# Editing a minibinder against ribosomal protein uL30

The target is large ribosomal subunit protein uL30 from Roseiflexus castenholzii: MSKLKITYRKSAIGYSHDQKATIRSLGLRRLNSVVVHDDTPTIRGMIFKVRHLVSVEELPDRDAPADHPGDDMKR

The starting binder is a helical minibinder of 84 residues: SEEEEDRNFALIQRVGLEVVALVRQGDLRAARRRIRRMARAVELRVLRRAAMIMRDVAESFPGDPNFAIAHRLFEEIAREAEAQ

Predicted starting complex, target first:
């Protein structure tokens, strides 16, 4: 499962109430604080709304090539 | 502590918004009074951080002189507090 590392870079002073609310909803409590969220369309939509206030680092998914999980080891 | 730093940032943000609103109204006396009230309630480092944040805000909105005025008021009062 992919994760997004979001860092609060610029104060929301001067920006819309919706952008301020989005910063709070992401859990960014002060400048330079960092949160990690699942990479979902909802989270990406929130990030896009405040893209000028945050930095985003995509954290690599664990390499999980399709292993063949063995459940055929009967006796 | 992280709780103290969270409270300090929340205060900076609230006072910053209040000061900009007062500057927009042309009430610079009230704007200074608000910053001085904050200055009495926080350490000098918090007041300096507020001035730095307001500088960054002013740089983000160069077409709106009220942010630049607000920043200069924070700088003025931070310098007063430093000089005591």
């Amino acid at each position: 499962m992919s994760k997004l590392k979001i860092t609060y870079r610029k104060s929301a002073i001067g920006y819309s109430h919706d952008q301020k609310a989005t910063i709070r909803s992401l859990g960014l409590r002060r400048l330079n604080s960092v949160v990690v969220h699942d990479d979902t369309p909802t989270i990406r939509g929130m990030i896009f709304k405040v893209r000028h206030l945050v930095s985003v680092e995509e954290l690599p998914d664990r390499d999980a090539p399709a292993d063949h999980p063995g459940d055929d080891m009967k006796r | 502590s992280e709780e103290e730093e969270d409270r300090n940032f929340a205060l900076i943000q609230r006072v910053g918004l209040e000061v900009v609103a007062l500057v927009r109204q042309g009430d610079l006396r009230a704007a200074r009074r608000r910053i001085r009230r904050m200055a009495r309630a926080v350490e000098l480092r918090v007041l300096r951080r507020a001035a730095m944040i307001m500088r960054d805000v002013a740089e983000s909105f160069p077409g709106d002189p009220n942010f630049a005025i607000a920043h200069r008021l924070f700088e003025e009062i931070a310098r007063e507090a430093e000089a005591q």

The site lies mostly on two target loops, one running from K10 to Y15 and the other from R29 to L31, joined by Y8 on a strand and K20 on a helix. It mixes positively charged side chains with nonpolar ones such as I13 and L31.

At the start, the binder meets this surface with E5, D6, F9, Q13 and L17 in helix 1, I53, V57 and S60 in helix 3, F61 in a loop and F67 in helix 4. All structures and outcomes here are computed, not measured, and each effect comes from comparing modelled interfaces.

## S60→D

What happens when S60, in the binder's helix 3, becomes aspartate?

Prediction: Computed binding goes up. The serine makes a hydrogen bond to target K10, whereas aspartate forms a salt bridge with it, so the added charge attraction is a likely cause. Elsewhere, binder E2 pairs with target R30, and binder F9 and M54 settle against target R29 and I13, respectively. The edit is kept.

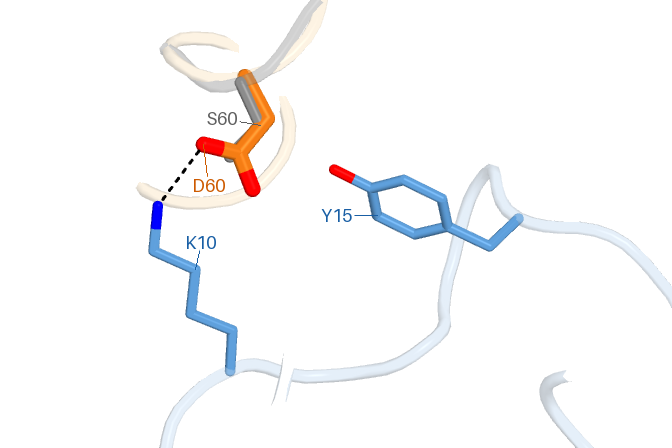
S60→D beside target K10 and Y15, with the old side chain in gray, the new one in orange and target residues in blue. In every panel, a dashed line is a polar contact in that particular model; the text goes by what most predictions agree on, which may be fewer bonds.

## F67→N

How does the design fare with asparagine in place of F67 in helix 4?

Prediction: It is a far poorer predicted binder than the best design so far. The phenylalanine rests on target G14, where the absence of a side chain lets a ring approach the backbone. A small polar amide probably cannot replace that packing, though the edited binder is placed too uncertainly for its contacts to be read. F67 stays.

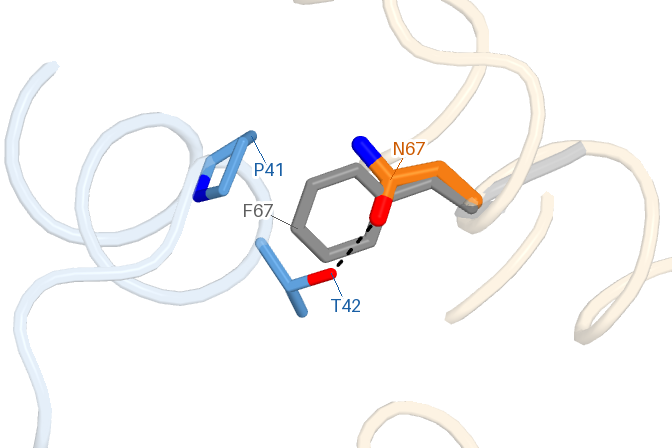
F67→N with target P41 and T42, the old binder laid onto the new pose.

## Q13→E

What does exchanging glutamine for glutamate at position 13 of helix 1 do?

Prediction: Predicted affinity is higher. Both side chains hydrogen-bond to target Y8 and S11, and the glutamate also lies against target I13. The shapes are nearly identical, but a carboxylate may be the better partner for these hydroxyl-bearing residues, particularly on a positively charged surface. E13 is carried forward with D60.

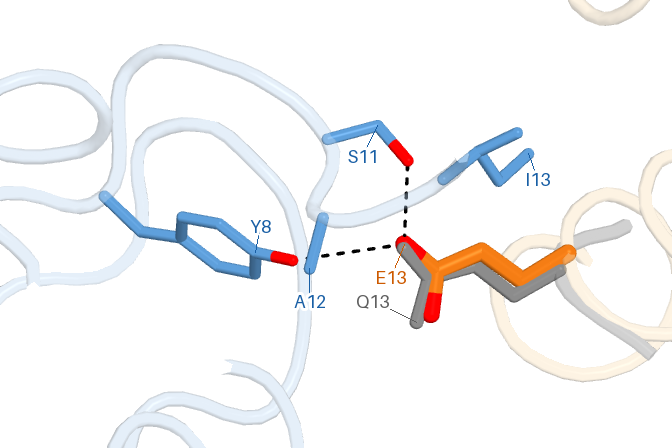
Q13→E with target Y8, S11, A12 and I13.

## F9→Q

What if F9, one turn back along helix 1, becomes glutamine?

Prediction: The result is a large predicted loss. The ring fits against target Y8, R30 and L31, while glutamine keeps R30 and L31 but no longer reaches Y8. Binder E5 also leaves target R30, and binder D6 loses its packing and salt bridge with target R29. The ring thus appears to seat this whole stretch of helix, and F9 is retained.

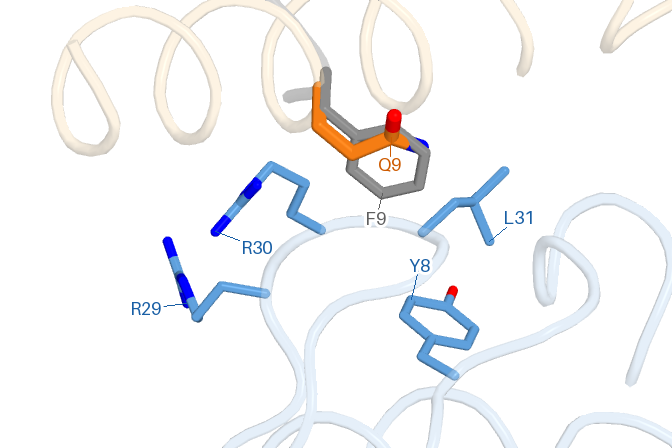
F9→Q with target Y8, R29, R30 and L31.

## L17→N

How does asparagine compare with leucine at position 17 of helix 1?

Prediction: The edit is predicted to strengthen binding. Leucine touches target I13 and K20, and asparagine touches only I13, so the contacts do not explain the gain. Possibly a small polar group is more comfortable near the charged lysine. N17 joins the best design so far.

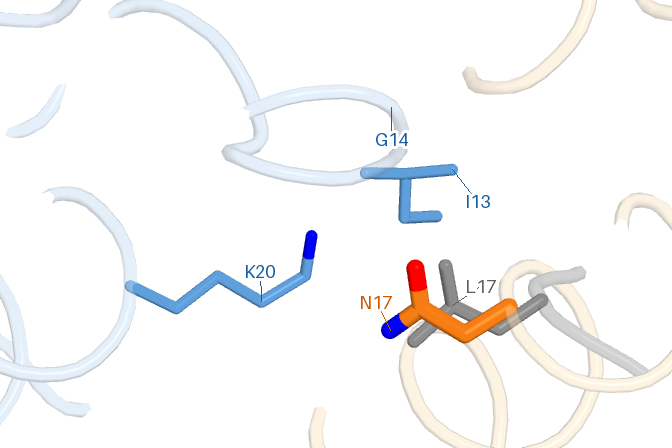
L17→N with target I13, G14 and K20.

## E2→D

What comes of shortening E2, near the start of helix 1, to aspartate?

Prediction: Computed binding is about the same. In the best design so far, the glutamate only grazes target R30, while aspartate makes a salt bridge and a backbone hydrogen bond with it. These bring no evident benefit, perhaps because a helix end is mobile and exposed to water. The binder keeps E2.

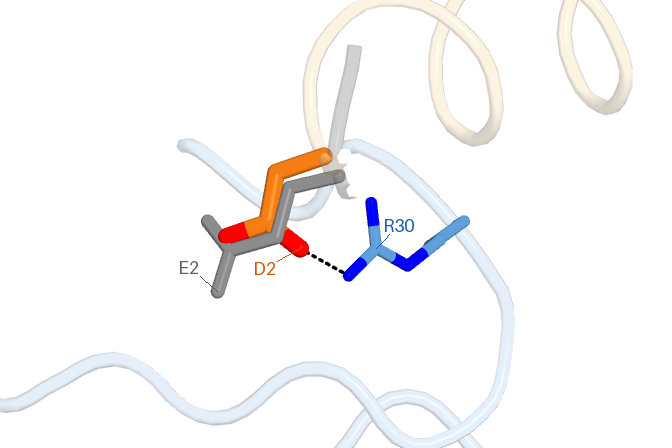
E2→D with target R30.

## D60→T

What happens with threonine at binder position 60?

Prediction: Predicted affinity is probably lower. The aspartate forms a salt bridge with target K10 and both touches and hydrogen-bonds to target Y15. Threonine lies against K10 and hydrogen-bonds to it, but gives up the charge pairing and Y15. Binder F9 also loses target R29, and binder N17 loses target I13. Together with the earlier serine, this suggests that an acid suits the spot better than a hydroxyl. D60 remains.

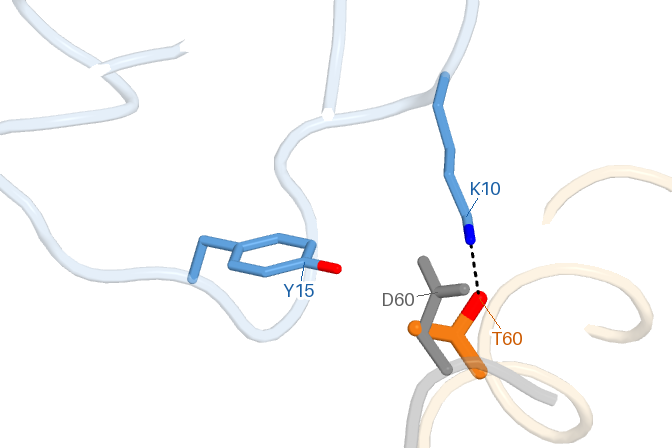
D60→T with target K10 and Y15.

## D6→Q/F9→Y/F61→Y

How does the binder respond to glutamine at 6 and tyrosine at 9 in helix 1, together with tyrosine at loop position 61?

Prediction: Computed binding goes down sharply. Q6 still touches target R29 but lacks the salt bridges that D6 makes with R29 and R30. Y9 keeps the ring's packing and adds hydrogen bonds to target Y8 and S11, while binder E13 loses its bonds to those same residues, as though displaced by the new hydroxyl. Y61 stays on target Y15 but trades G14 for packing and a hydrogen bond with target H52.

Binder V57 also leaves target I13, and new contacts, from binder N17 to target K20 and from binder V20 and R24 to target G14, do not make up the difference. No single edit can be blamed, and none is kept.

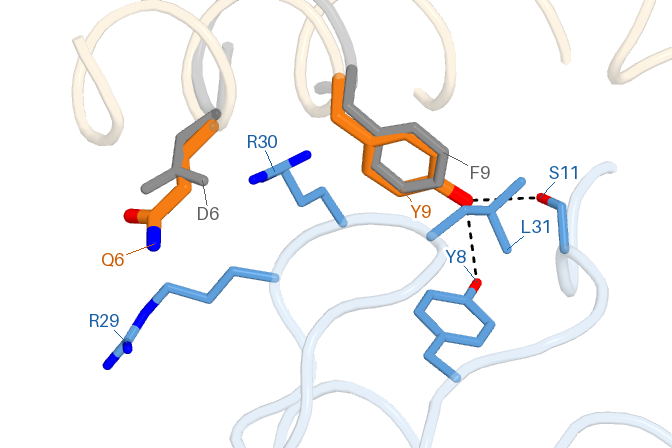
F9→Y and D6→Q with target Y8, S11, R29, R30 and L31.

## N17→D/F61→R/H71→F

What follows from combining aspartate at 17 in helix 1, arginine at loop position 61 and phenylalanine at 71 in helix 4?

Prediction: This design is a better predicted binder. D17 keeps the asparagine's contact with target I13 and adds a hydrogen bond to the backbone of G14 and a salt bridge with K20. R61 lies against target Y15, as F61 does, but without touching G14, and binder D60 loses its hydrogen bond to Y15. Neither residue at 71 has a lasting contact with the target. D17 offers the most visible explanation, but its share is not isolated. All three edits are carried forward.

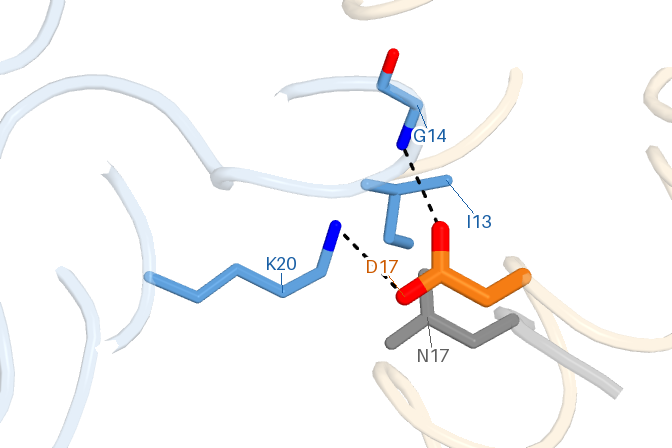
N17→D with target I13, G14 and K20.

## F9→Q/D17→W/V57→M

What if helix 1 takes glutamine at 9 and tryptophan at 17, while helix 3 takes methionine at 57?

Prediction: Predicted affinity is far lower. The edits remove the ring that sits among target Y8, R29, R30 and L31, replace the acid that pairs with target K20, and enlarge a valine that just brushes target S11 and I13. No reliable arrangement of the complex emerges, so the new contacts are unknown. F9→Q is costly alone in an earlier design and may account for much of this. The set is dropped.

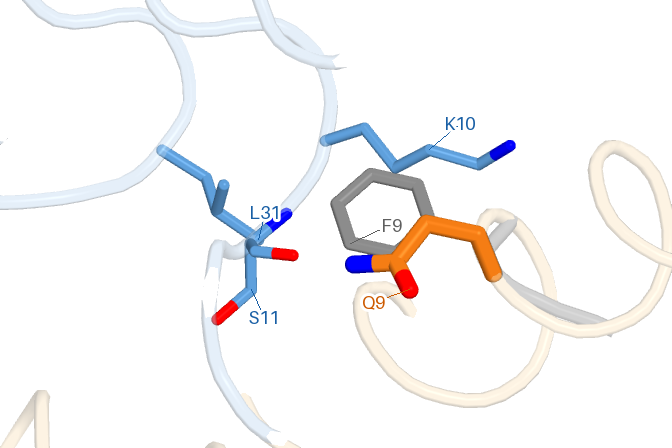
F9→Q with target K10, S11 and L31, the old binder laid onto the new pose.

## F9→Y/E13→S/V57→F

How do tyrosine at 9, serine at 13 and phenylalanine at 57 work together in the binder?

Prediction: They are predicted to weaken binding greatly. In the best design so far, E13 hydrogen-bonds to target Y8, S11 and the backbone of A12, and rests on I13. Serine may be too short for that role, and the larger side chains at 9 and 57 may crowd the site. This is conjecture, since the modelled complex is uncertain and the edits come together. None is adopted.

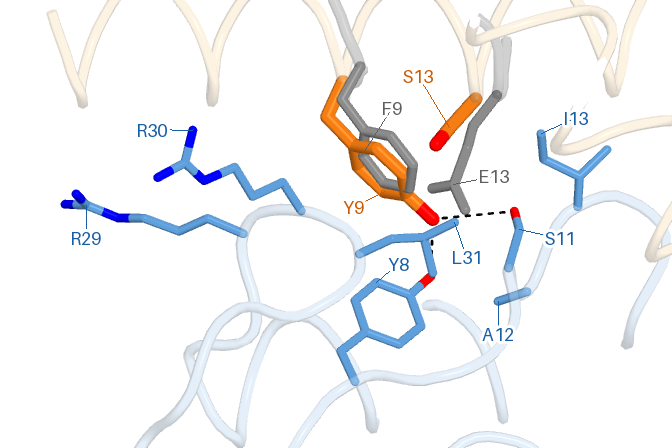
F9→Y and E13→S with target Y8, S11, A12, I13, R29, R30 and L31.

## R37→E

What does reversing the charge at position 37, in the binder's helix 2, do?

Prediction: Predicted affinity is essentially unchanged. Neither arginine nor glutamate stays in touch with the target here. Extra negative charge therefore seems to do little without a partner nearby. R37 stays.

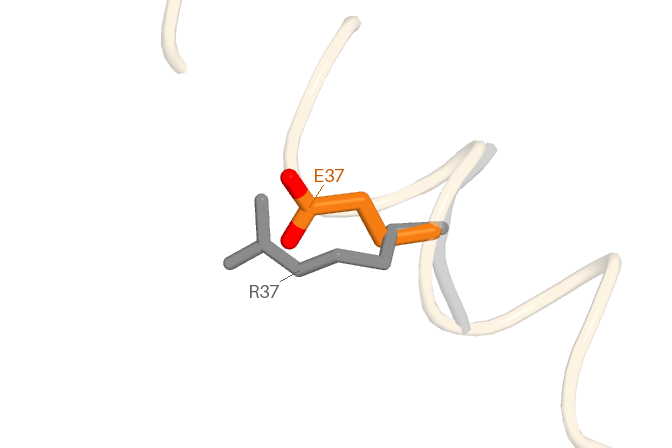
R37→E, with no target residue close enough to be drawn.

## D17→I

What happens when isoleucine takes the place of binder D17?

Prediction: There is a large predicted loss. Isoleucine leans on target K20 but cannot form the aspartate's salt bridge, and the contacts with target I13 and the G14 backbone disappear. Binder E13 also loses its hydrogen bonds to target S11 and A12, although binder E2 gains a backbone hydrogen bond with target R30. As with the starting leucine, a nonpolar side chain seems less suited here than a small polar one. D17 is retained.

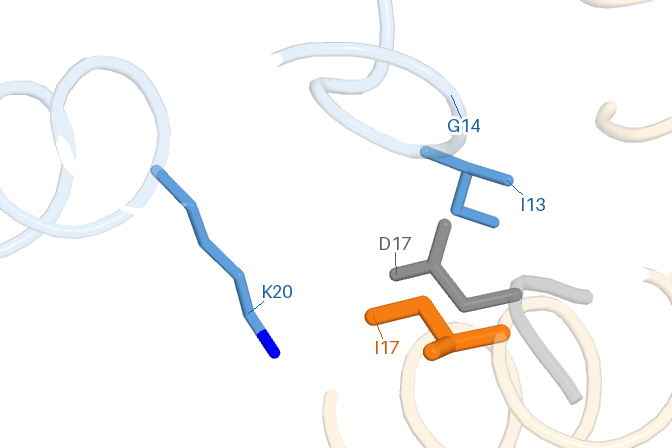
D17→I with target I13, G14 and K20.

## R61→V

How does valine compare with arginine at the binder's loop position 61?

Prediction: Computed binding goes down. Arginine lies against target Y15, which the short valine scarcely reaches. Binder F67 gains contact with target I13, but binder D6 loses its salt bridge with target R29 and its packing on R30. Since phenylalanine and tyrosine also reach Y15, side-chain length plausibly matters. R61 remains.

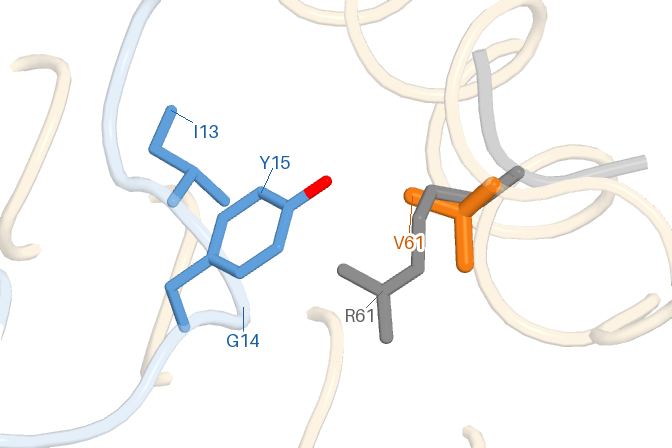
R61→V with target I13, G14 and Y15.

## S60→D/Q13→E/L17→D/F61→R/H71→F

The best design overall carries these five changes and is a far better predicted binder than the start, with a confidently modelled interface.

Its sequence is: SEEEEDRNFALIERVGDEVVALVRQGDLRAARRRIRRMARAVELRVLRRAAMIMRDVAEDRPGDPNFAIAFRLFEEIAREAEAQ

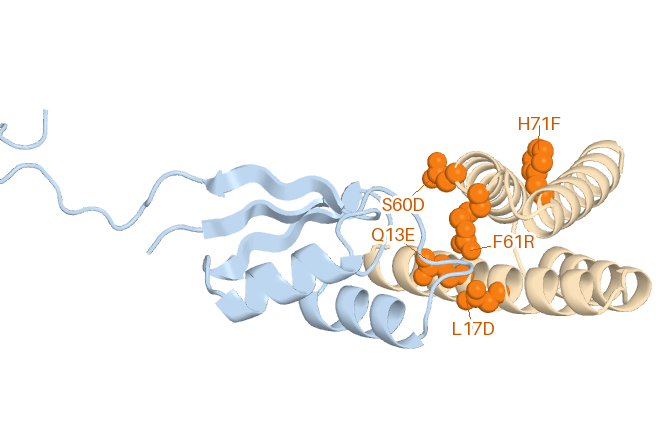
The whole final complex, with the target in pale blue, the binder in pale orange and the side chains that differ from the start as orange spheres.

## What does this target want from a binder?

The predictions favor acids placed beside specific partners. Binder E13 meets target Y8, S11 and the A12 backbone, binder D17 meets target K20 and the G14 backbone, and binder D60 pairs with target K10. Binder D6 pairs with target R29 and R30, though it is never edited alone.

They also favor phenylalanine at binder position 9, against target Y8 and R29 to L31, and at 67, over target G14, along with a side chain at 61 long enough to reach target Y15. Binder I53 and M54 add nonpolar contact with target L31 and I13, but their importance is untested.

The predictions argue against replacing the rings at 9 or 67 with amides, putting a nonpolar residue at 17, shortening 61 to valine and, less certainly, removing the charge at 60. Tyrosine at 9 and bulkier residues at 57 appear only in combinations with large predicted losses, so they call for caution. Shortening the acid at 2, or adding one away from the interface at 37, brings no predicted gain.